# Reshaping a nanobody against a cyclic nucleotide-binding domain

A lone tyrosine stands out among the charged and aliphatic side chains at this site on a cyclic nucleotide-binding domain-containing protein from Nitrospirota. All structures and outcomes here come from computer prediction, and real binding may differ.

Target: MGIIDEIKIFYDLGENEKETVNRLLQVRDFKPGEVIYGEGESGESALDIIVKGKVKINRVTIEGEQLQMATLRAGEKFGIMSFLDGSRHNASVVAEEETRLLILKKSDFDNLIQTNPVIGVKILRNIAVGLAKLVKDLNAQHMDLMHMMFRKSK

Starting nanobody: QVQLQESGGGLVQSGGSLRLSCAASRNNIDFITMGWYRQAPGNQRELVASIKLNGKTEYVDSVKGRFTISRDIAENTVYLQMNSLNPEDTAVYYCKGETADYSPDNNYWGKGTQVTVSS

Numbering is sequential along each chain, with no antibody scheme. Every swap is in the nanobody, and each round builds on and is compared with the best design so far.

## Round 1: Asparagine 28 to tyrosine, threonine 99 to serine

Problem: Asn28 in CDR1 grazes target Gly75 and Glu76, while Thr99 in CDR3 rests on target Ala74 and Gly75. Swapping both would impair recognition. True?

Solution: True, predicted recognition is impaired, and the swaps are dropped. No reliable pose emerges, so neither the added ring nor the lost methyl group can be singled out.

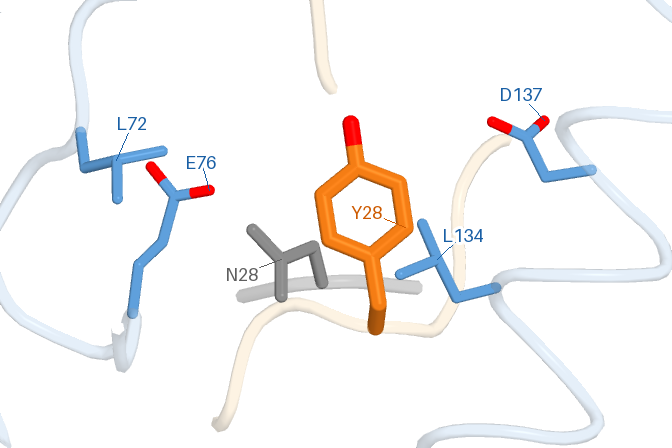
Asparagine 28 to tyrosine near target Leu72, Glu76, Leu134 and Asp137, with the old side chain gray, the new one orange and target residues blue. Throughout, dashed lines are the polar contacts of just the one model drawn; some don't hold up in repeat predictions, and the text doesn't count them.

## Round 2: Alanine 100 to isoleucine

Problem: Ala100 in CDR3 just reaches target Glu6 and Val51. Should isoleucine be avoided here?

Solution: No, it boosts predicted binding and is kept. Ile100 packs against target Ile3, Glu6, Val51 and Ala74, probably filling a largely hydrophobic hollow that alanine leaves open. Nanobody Tyr102 also gains a hydrogen bond to target Glu6.

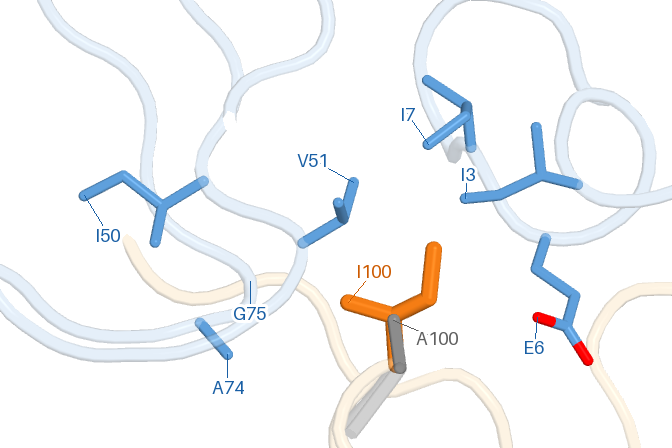
Alanine 100 to isoleucine among target Ile3, Glu6, Val51 and Ala74.

## Round 3: Asparagine 27 to glycine, aspartate 101 to glutamate

Problem: Asn27 in CDR1 leans on target Lys133 and makes a backbone hydrogen bond to target Asp137. Asp101 in CDR3 lies against target Lys52 and Ala74. Would these swaps compromise the hold?

Solution: Yes, the predicted hold is far weaker, and both are discarded. The variant has no trustworthy pose. Glycine may loosen CDR1, or the longer glutamate may fit poorly.

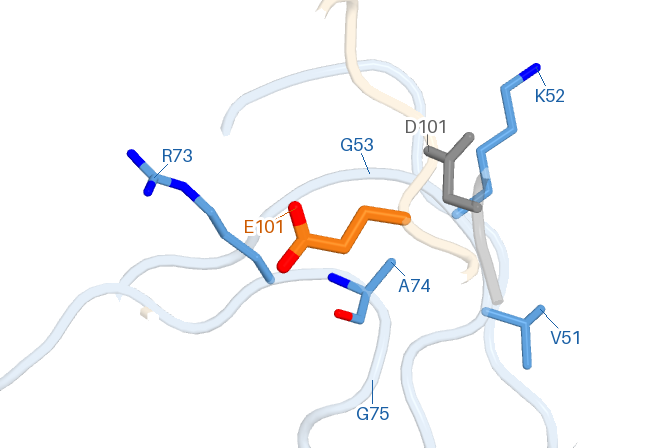
Aspartate 101 to glutamate, laid onto the earlier pose near target Lys52, Gly53 and Ala74.

## Round 4: Arginine 26 to lysine, isoleucine 29 to tyrosine, isoleucine 100 to threonine

Problem: In CDR1, Arg26 brushes target Glu76 and Asp137, and Ile29 rests on Glu76. Ile100 sits in the hollow. Would this variant hurt the grip?

Solution: Yes, modelled binding weakens greatly, so it is set aside. Lys26 only brushes Asp137, and Tyr29 stays on Glu76. Thr100 touches target Val51 and hydrogen-bonds to its backbone but loses the other neighbours. Nanobody Asp30 loses its salt bridge to target Lys8. A polar group in the hollow is a plausible cause, though not isolated.

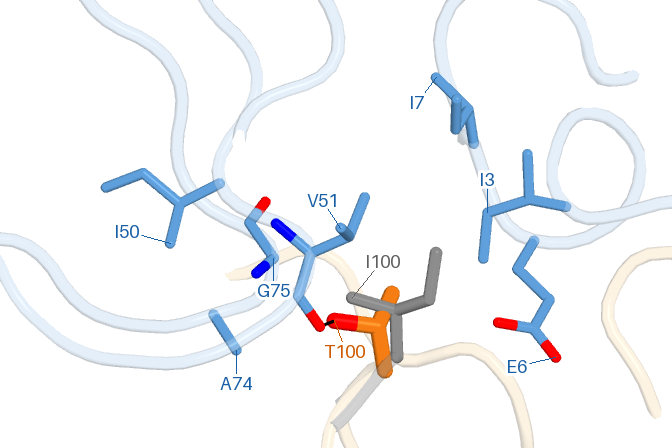
Isoleucine 100 to threonine among target Ile3, Glu6, Val51 and Ala74.

## Round 5: Aspartate 30 to isoleucine

Problem: Asp30 in CDR1 forms salt bridges with target Lys8 and Lys77, packs against Lys8 and Gly75, and hydrogen-bonds to Gly75 backbone to backbone. Isoleucine would impair recognition. True?

Solution: True, predicted recognition suffers badly, and Asp30 stays. No dependable pose is found. Isoleucine cannot pair with the lysines, which suggests that the negative charge anchors this loop.

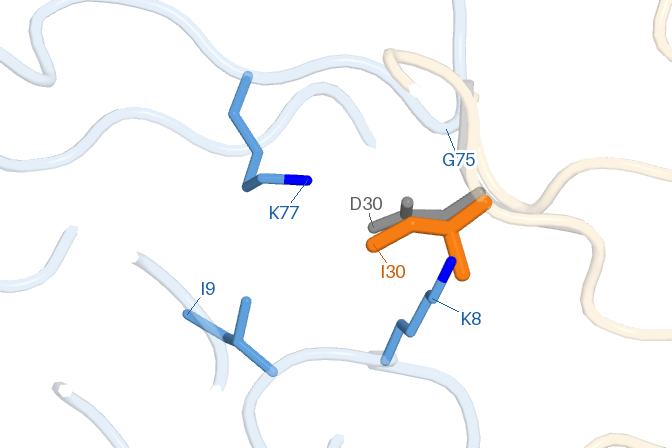
Aspartate 30 to isoleucine, laid onto the earlier pose near target Lys8, Gly75 and Lys77.

## Round 6: Isoleucine 100 to leucine

Problem: Ile100 contacts target Ile3, Glu6, Val51 and Ala74. Should its isomer leucine be avoided?

Solution: Yes, predicted binding drops, and isoleucine remains. Leu100 keeps Glu6 and Val51 but misses Ile3 and Ala74. Leucine branches farther from the backbone, so shape apparently matters as well as hydrophobicity.

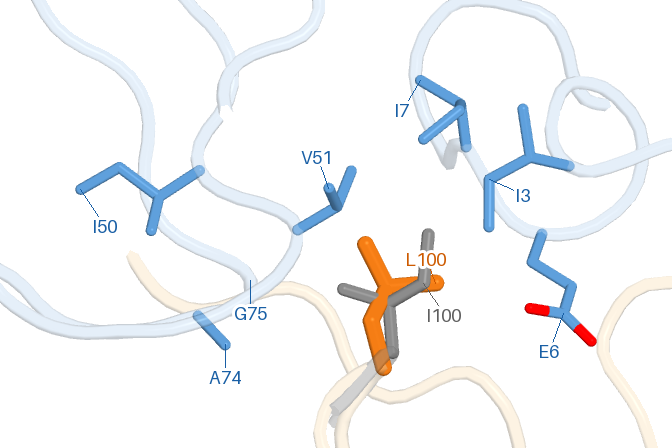
Isoleucine 100 to leucine among target Ile3, Glu6, Val51 and Ala74.

## Round 7: Isoleucine 32 to proline, isoleucine 100 to valine

Problem: Ile32 in CDR1 lies against target Glu6, which also borders Ile100 in the hollow. Would these swaps compromise the hold?

Solution: Unlikely; the predicted hold tightens, and both carry forward. Pro32 stays on Glu6, and Val100 keeps target Ile3, Glu6 and Val51, though not Ala74. Nanobody Leu53 leaves target Tyr11. The contacts do not explain the gain. Proline may stiffen CDR1 while valine preserves early branching, but their effects are not separated.

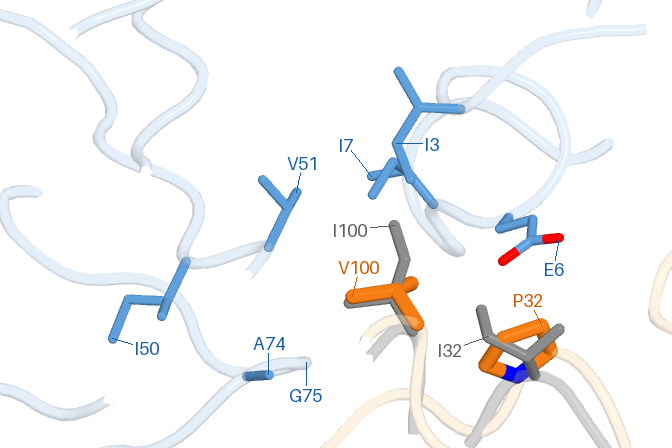
Isoleucine 100 to valine and isoleucine 32 to proline near target Ile3, Glu6 and Val51.

## Round 8: Valine 100 to leucine, tyrosine 102 to leucine, aspartate 105 to threonine

Problem: In CDR3, Val100 occupies the hollow, Tyr102 hydrogen-bonds to target Glu6, and Asp105 grazes target Arg73. Would this variant hurt the grip?

Solution: Yes, the expected grip weakens, and none is kept. Leu100 again misses target Ile3, while Leu102 and Thr105 make no lasting contact. Poorer packing and the missing tyrosine hydroxyl may both contribute.

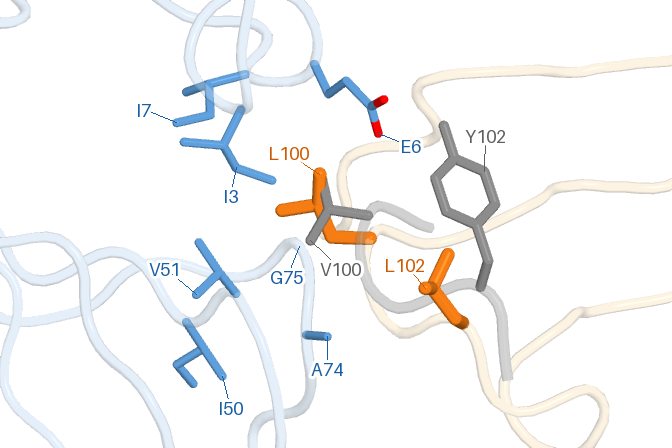
Valine 100 to leucine and tyrosine 102 to leucine near target Ile3, Glu6 and Val51.

## Round 9: Arginine 26 to lysine, isoleucine 29 to tryptophan

Problem: Arg26 now rests on target Asp137 and forms a salt bridge with target Asp144. Ile29 touches target Gly75 and Glu76. These swaps would impair recognition. True?

Solution: True, computed recognition declines, and both are dropped. Lys26 pairs with Glu76 instead, Trp29 lies on target Arg73 and Glu76, and nanobody Leu53 gains target Ile7. The ring may suit this polar surface poorly, but both aromatic swaps at 29 come with Lys26, leaving the cause open.

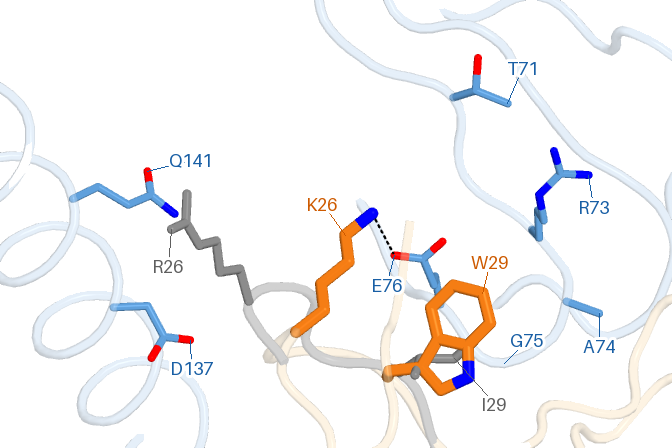
Isoleucine 29 to tryptophan and arginine 26 to lysine near target Arg73, Glu76 and Asp137.

## Round 10: Arginine 26 to glycine, asparagine 27 to tryptophan, proline 104 to serine

Problem: Arg26 contacts target Asp137 and Asp144, Asn27 now only skims target Glu76, and Pro104 in CDR3 has no stable partner. Should these swaps be avoided?

Solution: No, they boost predicted binding, and all are kept. Trp27 packs against target Ile80, Gly130, Lys133 and Leu134, with a backbone hydrogen bond to Asp137. Gly26 gives up the salt bridge, and Ser104 stays free. Nanobody Asn28 gains packing on Glu76 and a hydrogen bond to target Lys77. Covering nonpolar surface with the ring probably helps, perhaps aided by glycine's flexibility, though no swap is tested alone.

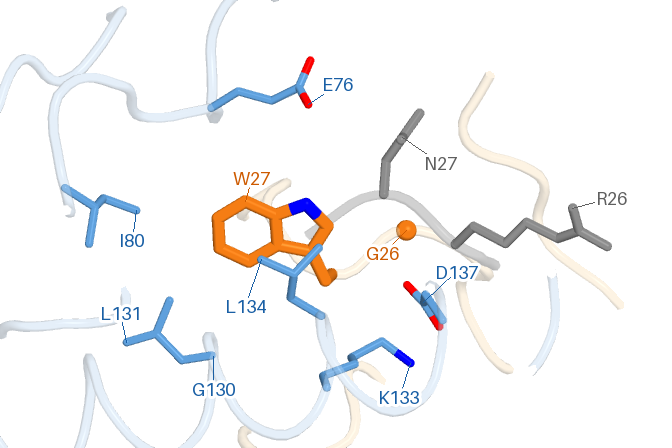
Asparagine 27 to tryptophan and arginine 26 to glycine near target Ile80, Gly130, Lys133 and Leu134.

## Round 11: Aspartate 105 to serine

Problem: Asp105 now has no lasting target contact. Would serine compromise the hold?

Solution: Unlikely; the predicted hold stays about the same, and the swap is not adopted. Ser105 is equally unengaged. Nanobody Glu75 loses its salt bridge to target Lys136 without evident cost.

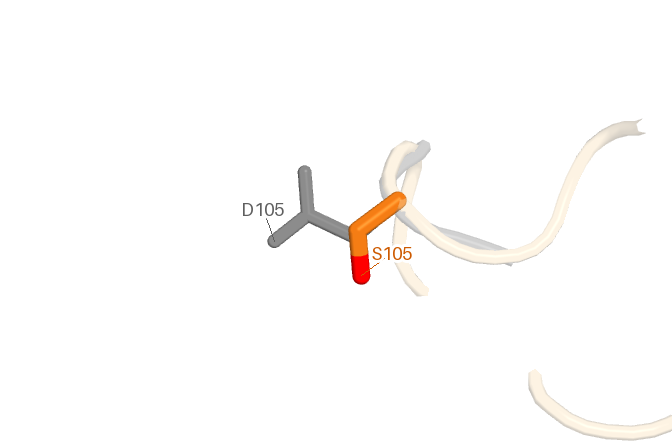
Aspartate 105 to serine, with no target residue close enough to draw.

## Round 12: Glutamate 98 to arginine

Problem: Glu98 in CDR3 has no steady partner on the target. Would reversing its charge hurt the grip?

Solution: No, modelled binding holds steady, and Glu98 stays. Arg98 finds no partner either, probably lying too far from the target for charge to matter.

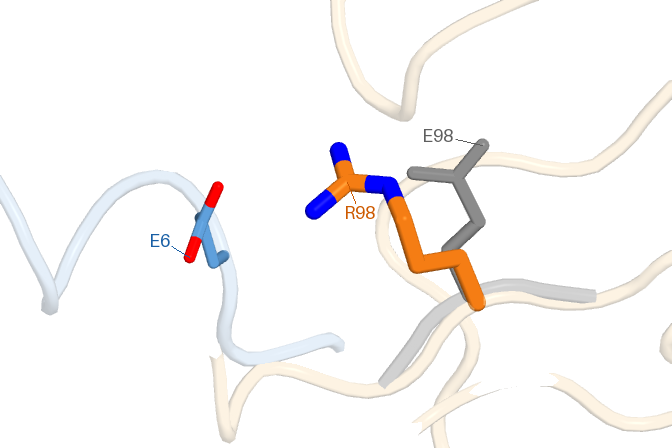
Glutamate 98 to arginine near target Glu6.

## Round 13: Isoleucine 29 to leucine, aspartate 105 to serine

Problem: Ile29 rests on target Glu76, while Asp105 is free. Swapping both would impair recognition. True?

Solution: Not true; predicted recognition stays level, and neither is adopted. Leu29 touches target Gly75 as well as Glu76, and Ser105 remains free. Branching seems less important here than at position 100.

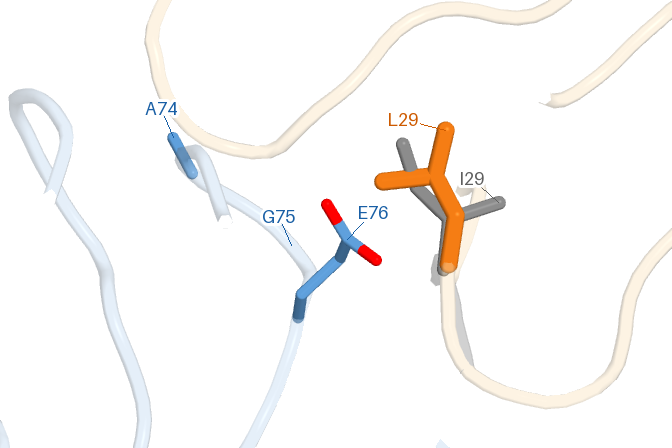
Isoleucine 29 to leucine beside target Ala74, Gly75 and Glu76.

## Round 14: Isoleucine 29 to leucine, glutamate 58 to lysine

Problem: Ile29 touches target Glu76, and Glu58 in CDR2 makes no stable contact. Should this pair be avoided?

Solution: Not necessarily; it is predicted to be neutral and is not carried forward. Leu29 adds target Gly75, and Lys58 stays unengaged. Nanobody Val100 gains target Ala74 and nanobody Tyr108 hydrogen-bonds to target Arg73, while Asp30 loses a hydrogen bond to the target Lys8 backbone. These shifts may cancel.

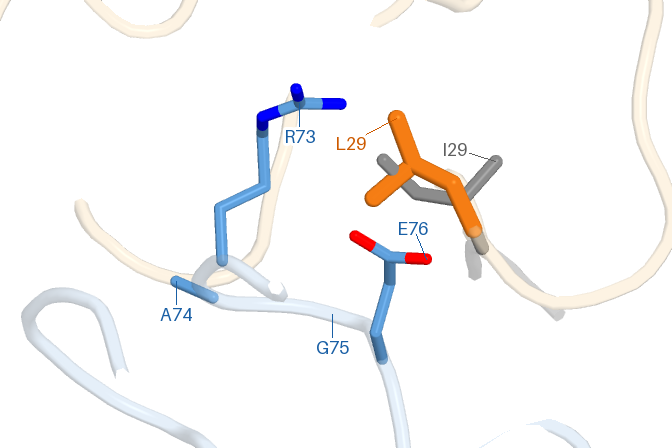
Isoleucine 29 to leucine beside target Arg73, Gly75 and Glu76.

## Round 15: Isoleucine 29 to leucine, glutamate 98 to arginine, aspartate 105 to serine

Problem: Of these residues, only Ile29 steadily touches the target, at Glu76. Would combining the swaps compromise the hold?

Solution: Unlikely; the computed hold is about the same, so the best design so far stands. Arg98 and Ser105 stay free, and the contact shifts of rounds 11 and 14 recur. Nanobody Gly26 adds a backbone hydrogen bond to target Lys133, without evident benefit.

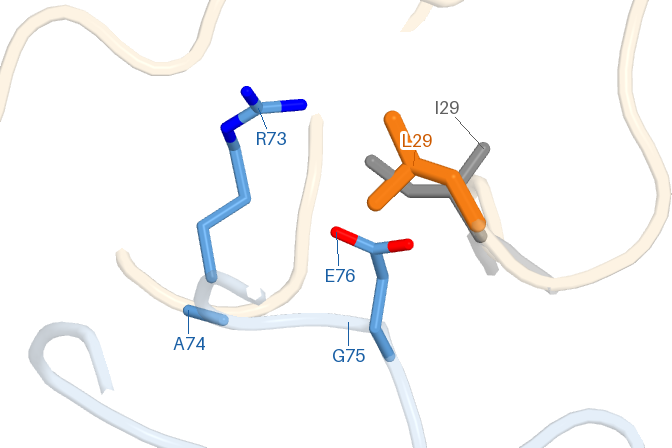
Isoleucine 29 to leucine near target Arg73, Ala74, Gly75 and Glu76.

## Round 16: Tryptophan 27 to asparagine, tyrosine 102 to leucine, asparagine 106 to leucine

Problem: Trp27 covers target Ile80, Gly130, Lys133 and Leu134. In CDR3, Tyr102 packs against and hydrogen-bonds to target Glu6, and Asn106 grazes target Ala74. Would this variant hurt the grip?

Solution: Yes, predicted binding falls sharply, and the swaps are dropped. Asn27 shifts to target Glu76, Leu102 disengages, and Leu106 meets target Arg73. Nanobody Asn28 loses target Glu76 and Lys77, and nanobody Ile73 loses its backbone hydrogen bond to target Lys8. New backbone bonds from nanobody Ala24 and Gly26 apparently cannot compensate. Removing both rings is the likely cause, though their shares are unknown.

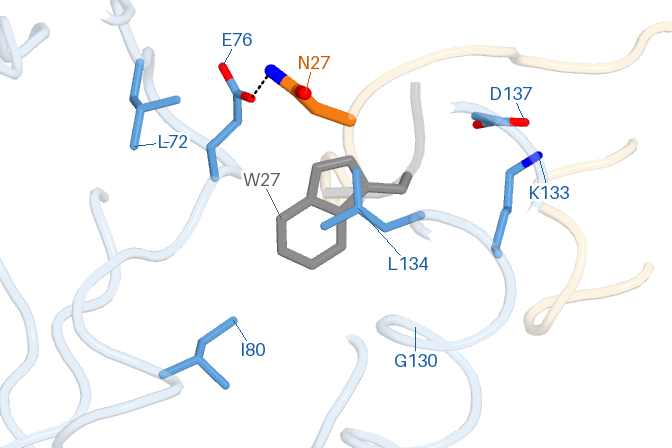
Tryptophan 27 to asparagine near target Glu76, Ile80, Lys133 and Leu134.

## What this target wants

The best design overall comes from round 10 and carries Gly26, Trp27, Pro32, Val100 and Ser104. Its predicted binding is far better than the starting nanobody's, with moderate confidence in the interface.

Final nanobody: QVQLQESGGGLVQSGGSLRLSCAASGWNIDFPTMGWYRQAPGNQRELVASIKLNGKTEYVDSVKGRFTISRDIAENTVYLQMNSLNPEDTAVYYCKGETVDYSSDNNYWGKGTQVTVSS

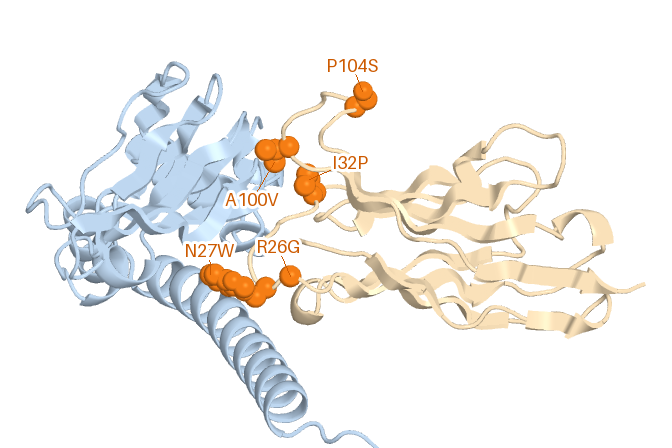
The final complex, with the target pale blue, the nanobody pale orange and changed side chains as orange spheres.

The predictions favor aspartate at nanobody position 30, beside target Lys8 and Lys77, and a hydrophobic side chain branched near the backbone at 100, against target Ile3 and Val51. With less direct evidence, they favor tryptophan at 27 over target Ile80 and Leu134, and tyrosine at 102 bonding to target Glu6. Nanobody Asn28, Pro32 and Asp101 support these contacts, while framework Ile73 rests on target Lys8 and Tyr11.

Position 29 accepts isoleucine or leucine, and the charge changes tried at 58, 98 and 105 make little predicted difference. The predictions argue against isoleucine at 30 and leucine at 100 and, from combined swaps only, against threonine at 100, aromatic rings at 29 and removing the rings at 27 and 102.